Interviewer: The target is a DUF1735 domain-containing protein: MAKFINFNIVGGYDVATGAADASLNGDNLVAVDGILNVKAEAGLGGEYNVVLQLTGGLSCRVTCSTDADATDPAASIPSASNYLALMKKAVNRAITANPGGVKASVILPLDSDDPNIKYDESLRVYWKDILIS

The starting nanobody, numbered sequentially, is: QVQLVESGGGLVQAGGSLRLSCAASGYTDSIARIGWFRQAPGKEREGVAAMYWGGSKTLYADSVKGRFTISRDKGKNTVYLQMDSLKPEDTATYYCAADVRLGYRSYAYQWGQGTQVTVSS

The predicted pose of the binder on its target:
């Protein structure tokens, strides 16, 4: 099992203020043994979020987008009835992974049950923000 | 604390229009973003539209782009959702929600009570 899961942020963007924030970019590690529960939920404006319930009474909200830069908020993921389940599955896959190192990156597929949506690298989903509460 | 009160829901025929309102009160300076979710029976809640409290940016779910418009009166704490070209699949309970700042990098949603929108075929 990985010791950490990783949310690699690209084109970091403070979803609460709408401002680009390059200090968010790069690896954001969460210790696997600090995770009590995982859920995925819709956010404002059609955003998709992962919420990690953490030890110590904390939680975090991690937001994703198909936009690789910080100029557009995360509201562009193609609509799909099962995307929340796919997000939860991606996190659980990273938690249970046996990587060659100590971390497993959470890779969100750009996928849906819609047969007209095809995966390609120009439509990759990126993590944009991580908020603690 | 922020309080949100929705109004404007009702029954409308397909192709019709409705305008929802959300009146915000309390510590509205703590609002970062505000918008609308909806939930139909047996379905997951979904985000519909949102706007930044202090800015001009708006966000829309793909399923409503071009049909719904979120707006706010300048200087007022009322947010509107204009819903045009309504379809039966738009039938849901619509909730106003605000992403409210609790502290440094700490936010939580505040929710209204919801208003029913029913679109008949």
């Amino acid at each position: 099992m990985a010791k950490f899961i990783n949310f690699n942020i690209v084109g970091g963007y403070d979803v609460a203020t709408g401002a680009a924030d390059a200090s968010l970019n790069g690896d954001n590690l969460v210790a696997v043994d600090g995770i009590l529960n995982v859920k995925a939920e819709a956010g404002l404006g059609g955003e998709y979020n992962v919420v990690l319930q953490l030890t110590g009474g904390l939680s975090c909200r991690v937001t994703c987008s198909t936009d690789a830069d910080a100029t557009d908020p995360a509201a562009s993921i193609p609509s799909a009835s099962n995307y929340l389940a796919l997000m939860k599955k991606a996190v659980n896959r990273a938690i249970t992974a046996n990587p060659g190192g100590v971390k497993a990156s959470v890779i969100l597929p750009l996928d849906s049950d819609d047969p007209n949506i095809k995966y390609d690298e120009s439509l990759r989903v990126y993590w944009k923000d991580i908020l603690i509460s | 604390q922020v309080q949100l009160v929705e109004s404007g829901g009702g029954l409308v025929q397909a192709g019709g229009s409705l305008r929802l309102s959300c009146a915000a009160s309390g510590y509205t300076d703590s609002i970062a973003r505000i918008g609308w979710f909806r939930q139909a029976p047996g379905k997951e809640r979904e985000g519909v539209a949102a706007m930044y409290w202090g800015g001009s940016k708006t966000l829309y779910a793909d399923s409503v782009k071009g049909r719904f418009t979120i707006s706010r009166d300048k200087g007022k704490n009322t947010v509107y959702l204009q819903m045009d070209s309504l379809k039966p699949e738009d039938t849901a309970t619509y909730y106003c929600a605000a992403d409210v700042r609790l502290g440094y990098r700490s936010y939580a949603y505040q929710w209204g009570q919801g208003t029913q929108v029913t679109v008949s075929s």

Designer: All structures and binding effects here are model predictions, so experiments might show something different.

Interviewer: The binder's Ala32, in CDR1, rests against target Ala16. If A32W were the only change, would binding stay the same?

Designer: No, it is predicted to decrease. Tryptophan keeps that contact and also reaches target Val15, so the contacts don't explain the drop. The ring may be too bulky here.

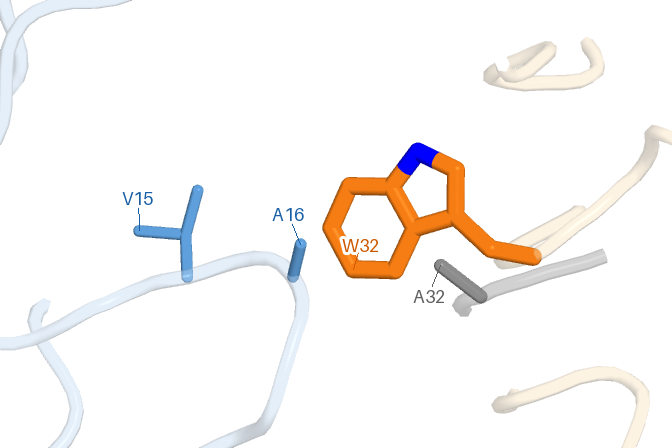
A32W beside target Val15 and Ala16, with the old side chain gray, the new one orange and target residues blue. The close-ups each come from a single predicted structure, whose polar contacts are dashed; the discussion ignores those that don't recur across predictions.

Interviewer: Binder Arg33 forms a salt bridge with target Glu47, hydrogen-bonds to Val15's backbone and touches Leu44. Tyr109, in CDR3, hydrogen-bonds to target Arg61 and Leu44's backbone. Does R33M with Y109Q bind more tightly or more loosely?

Designer: Far more loosely, by prediction, and no reliable bound arrangement emerges. Losing both a charge pair and an aromatic ring probably undermines the grip around target Leu44.

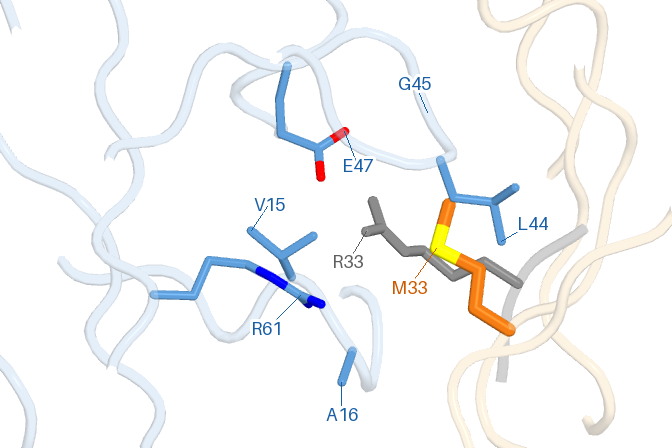
R33M with target Val15, Leu44, Glu47 and Arg61.

Interviewer: Evaluate R33W with Y109Q, replacing those same contacts: better, worse or equivalent?

Designer: A much worse predicted binder, again with an uncertain placement. Tryptophan cannot supply arginine's charge either, though Y109Q could be responsible in both designs.

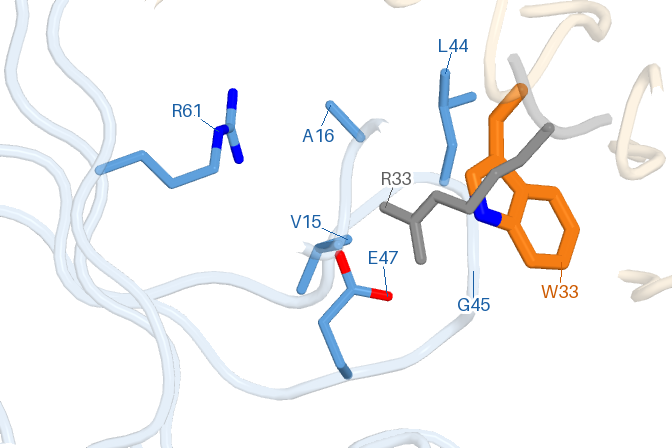
R33W with target Val15, Leu44, Glu47 and Arg61.

Interviewer: In CDR3, Ala97 grazes target Leu44, and Ala108 has no lasting contact. Would A97V with A108H beat the starting design?

Designer: Most likely, yes: predicted binding improves, making this the running best. Val97 packs against target Leu44, while His108 makes no consistent contact. Fuller hydrophobic packing is a plausible reason, but neither mutation is isolated.

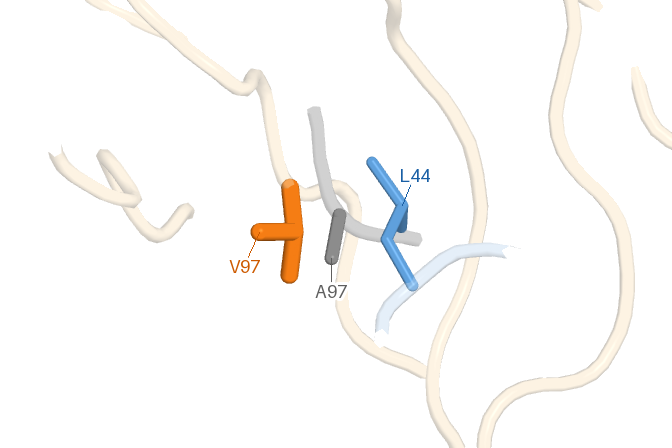
A97V beside target Leu44.

Interviewer: Leu59, in CDR2, lies against target Gly45 and Ala74, and Ser106, in CDR3, against target Ile132. What would you anticipate from L59D with S106L?

Designer: A predicted improvement, and both carry forward. Leu106 offers target Ile132 a greasier partner, which may help. Asp59 keeps the old contacts despite sitting near the like-charged target Asp72. Binder Lys57 gains a salt bridge to Asp72, and binder Gly47 a backbone hydrogen bond to target Ala42. The credit can't be divided.

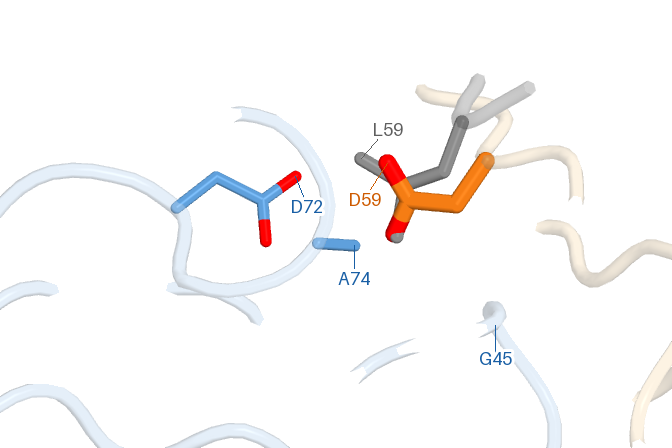
L59D with target Gly45, Asp72 and Ala74.

Interviewer: Tyr52, in CDR2, hydrogen-bonds to target Val15's backbone and covers Ala16 through Gly18. Binder Leu106 touches target Ile132. With Y52N and L106N, would binding hold steady?

Designer: No, it is expected to fall. Asn52 only brushes target Thr17, and Asn106 still meets Ile132, but with a polar group. Both probably give up useful nonpolar packing.

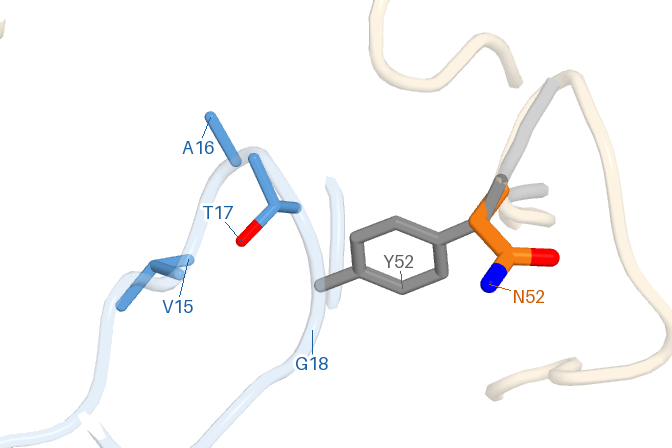
Y52N with target Val15, Ala16, Thr17 and Gly18.

Interviewer: Arg105, in CDR3, forms salt bridges with target Asp14 and Asp129 and hydrogen-bonds to the backbones of Ile130 and Ile132. Is R105T tighter or looser than the running best?

Designer: Much looser in the model. Threonine keeps only a hydrogen bond to target Ile132. Short and neutral, it cannot bridge the two aspartates, which likely accounts for the loss.

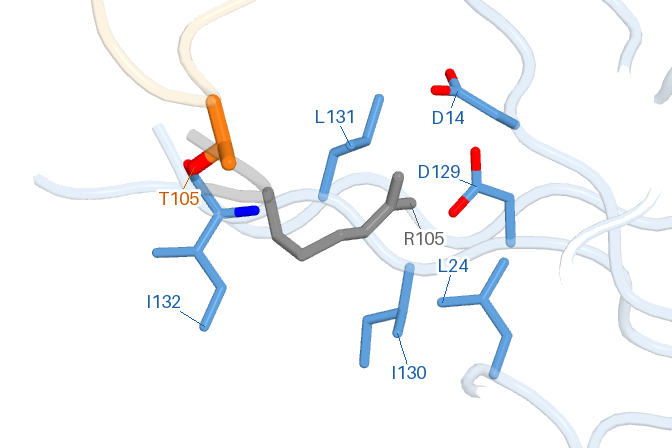
R105T with target Asp14, Asp129, Ile130 and Ile132.

Interviewer: Take R105F with Y109E, replacing that arginine and the tyrosine against target Leu44 and Arg61. Better, worse or equivalent?

Designer: Far worse, as predicted. Phe105 hardly reaches target Leu131 and Ile132. Glu109 gains a salt bridge with target Arg61 but abandons Leu44. One new charge pair apparently cannot repay those losses.

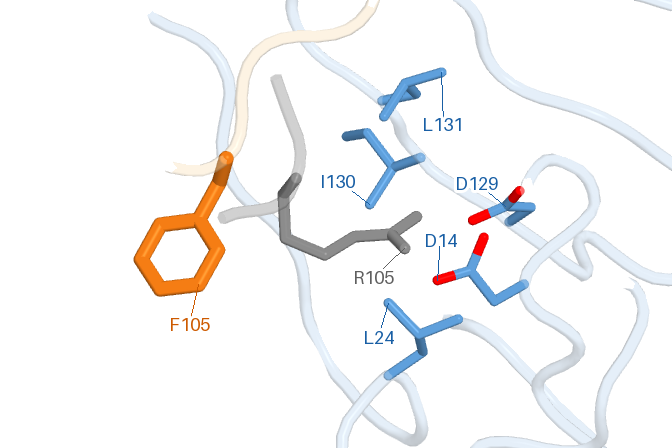
R105F with target Asp14, Asp129, Ile130 and Leu131.

Interviewer: Binder His108 has no stable partner on the target. Would H108K outdo the running best?

Designer: The prediction says yes, so it becomes the running best. Lys108 makes only glancing contact with target Arg61, another positive residue, so the contacts don't explain the gain.

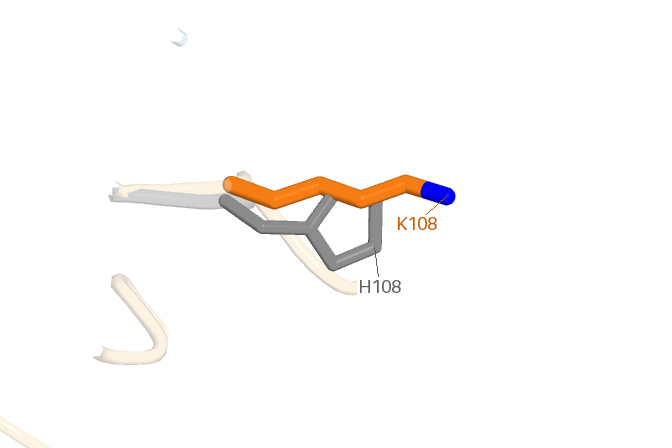
H108K, with no target residue close enough to be drawn.

Interviewer: Gly35, in CDR1, just skims target Leu44. What do you expect from G35F?

Designer: A steep predicted decline, with no dependable binding position. The ring probably fills space that target Leu44 needs.

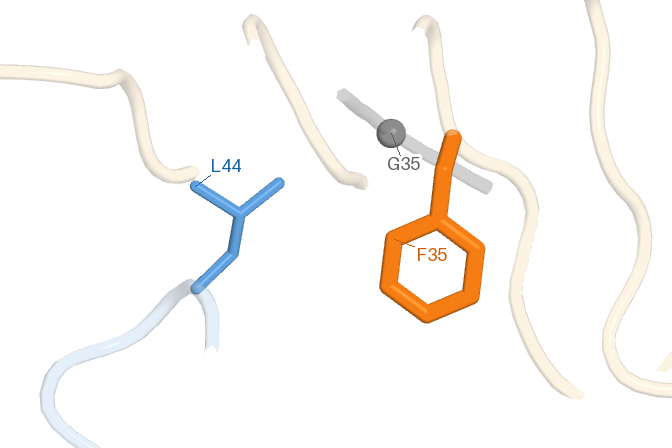
G35F beside target Leu44.

Interviewer: Binder Arg33 pairs with target Glu47 and touches Leu44, while Tyr52 covers the target's Val15 loop. Would R33Q with Y52N leave binding unchanged?

Designer: No, computed binding drops sharply. Gln33 still meets target Leu44 without the salt bridge, and Asn52 scarcely touches Thr17. Binder Gly47 also loses its backbone bonds to target Ala42 and Gly43. Two anchors seem to weaken at once.

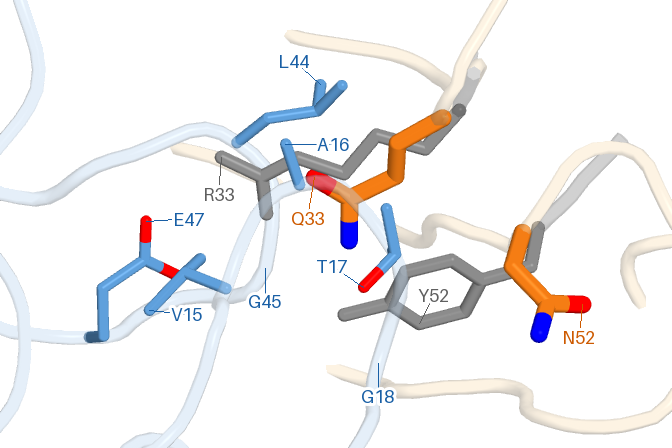
R33Q and Y52N with target Val15 through Gly18, Leu44 and Glu47.

Interviewer: Tyr107, in CDR3, sits against target Ala16 and Leu131 and pairs backbones with Ile132. Does Y107F, with R33G removing the side chain that meets target Glu47, tighten or loosen binding?

Designer: It is predicted to loosen it greatly, leaving the complex poorly defined. Phenylalanine lacks only a hydroxyl, so I suspect the missing arginine, but this pair can't establish that.

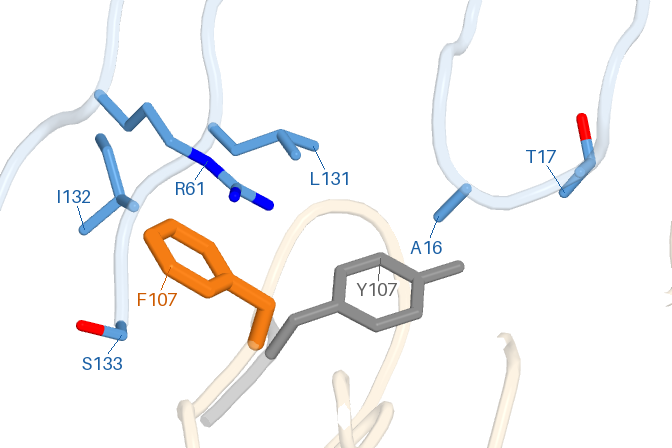
Y107F with target Ala16, Leu131 and Ile132.

Interviewer: Binder Asp59 touches target Gly45 and Ala74, close to the negative Asp72. How do you rate D59N?

Designer: A worse predicted binder. Asparagine removes the like-charge pairing and hydrogen-bonds to target Asp72, so the local contacts don't explain it. Elsewhere, binder Gly47 loses its bond to target Ala42, and binder Asp62 leaves target Ile77, perhaps reflecting a shift in seating.

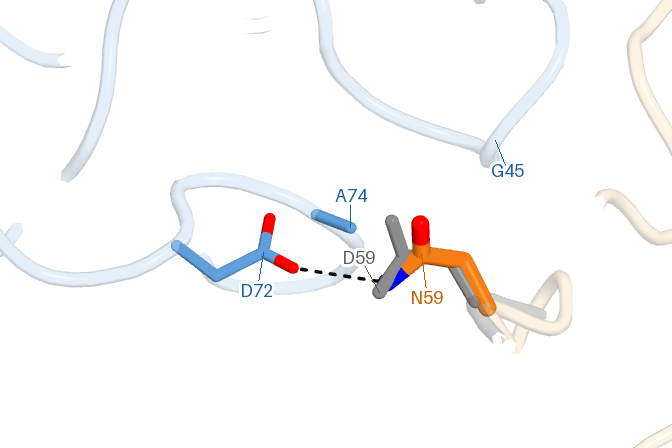
D59N with target Gly45, Asp72 and Ala74.

Interviewer: Would R33Y alone, replacing the arginine against target Leu44 and Glu47, beat the running best?

Designer: Probably not; it falls far short in the model. Tyr33 touches target Leu44, but the salt bridge disappears, and binder Val97 and Tyr109 both lose Leu44. This isolates position 33, which appears to need arginine's charge and flexible shape.

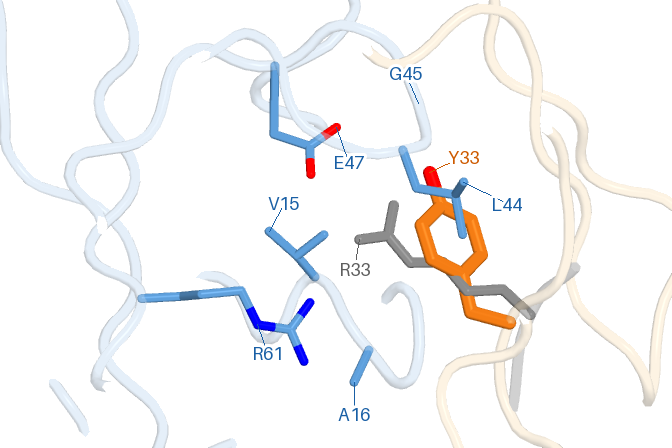
R33Y with target Val15, Leu44, Glu47 and Arg61.

Interviewer: What about D59E with R105F, changing the aspartate against target Gly45 and Ala74 and the arginine bridging target Asp14 and Asp129?

Designer: I anticipate a large decline in predicted binding. Glu59 loses target Ala74, and Phe105 retains only the backbone bond to Ile132. Given R105T, the missing salt bridges are the likelier cause.

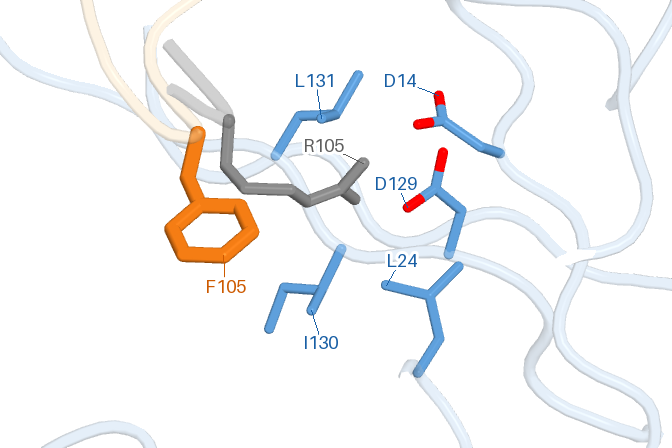
R105F with target Asp14, Asp129, Ile130 and Leu131.

Interviewer: Binder Asp59 sits near target Asp72, and Asp99, in CDR3, forms a salt bridge with target Arg61. Would binding stay level with D59Q and D99E?

Designer: No, it is modelled to decrease. Gln59 hydrogen-bonds to target Asp72 and Glu99 keeps the bridge, but binder Tyr109 stops packing against Arg61. The longer side chains may disturb their neighbors. As with D59N, bonding to Asp72 brings no net gain.

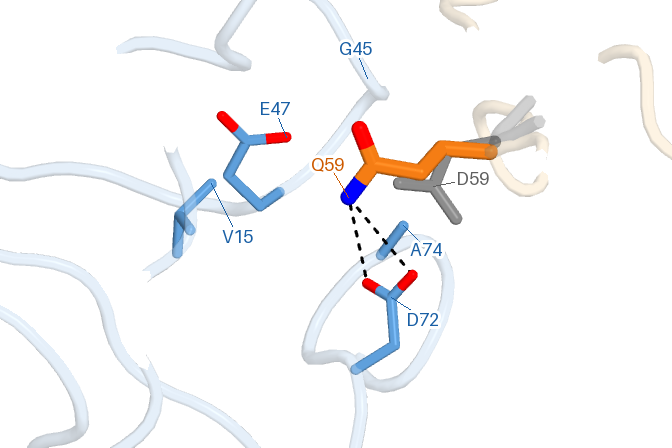
D59Q with target Gly45, Asp72 and Ala74.

Interviewer: R33L with R105K replaces the arginines paired with target Glu47 and with Asp14 and Asp129. Tighter or looser?

Designer: Far looser, according to the prediction. Lys105 preserves both salt bridges, whereas Leu33 touches target Leu44 but loses Glu47. That points toward position 33, though lysine is never assessed alone.

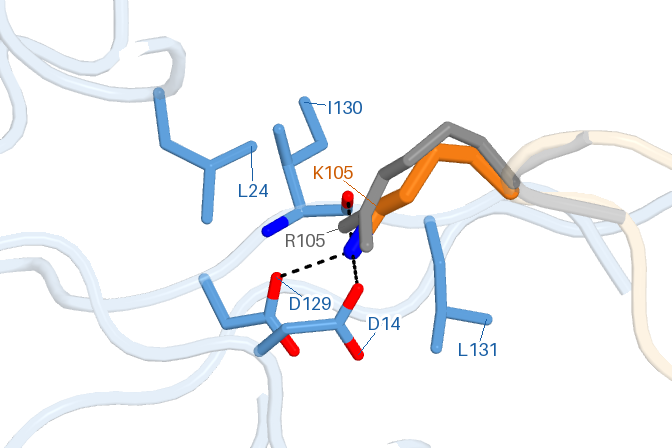
R105K with target Asp14, Asp129, Ile130 and Leu131.

Interviewer: Which design comes out best overall?

Designer: The one carrying L59D, A97V, S106L and A108K. It is predicted to bind far better than the start, with a confidently modelled interface. Its sequence is: QVQLVESGGGLVQAGGSLRLSCAASGYTDSIARIGWFRQAPGKEREGVAAMYWGGSKTDYADSVKGRFTISRDKGKNTVYLQMDSLKPEDTATYYCVADVRLGYRLYKYQWGQGTQVTVSS

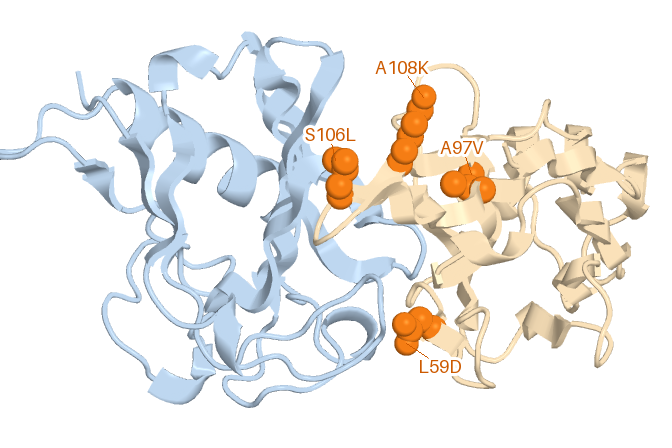
The final complex, with the target pale blue, the binder pale orange and side chains that differ from the start as orange spheres.

Interviewer: What does this target want from a binder?

Designer: The predictions favor two positive anchors: Arg33 facing target Glu47, and Arg105 between target Asp14 and Asp129. They favor surrounding target Leu44 with the binder's Phe37, Ala50, Val97 and Tyr109, while Gly35 leaves room.

The best design also lays aromatic Tyr52 and Tyr107 against target Ala16, and hydrophobic Leu106 against target Ile132. Binder Asp99 pairs with target Arg61, and binder Lys57 with target Asp72. Aspartate at 59 and lysine at 108 are preferred for reasons the contacts leave unclear.

The predictions argue against large rings at binder positions 32 and 35, neutral replacements for either anchoring arginine, and trading Asp59 for an amide just to add a hydrogen bond.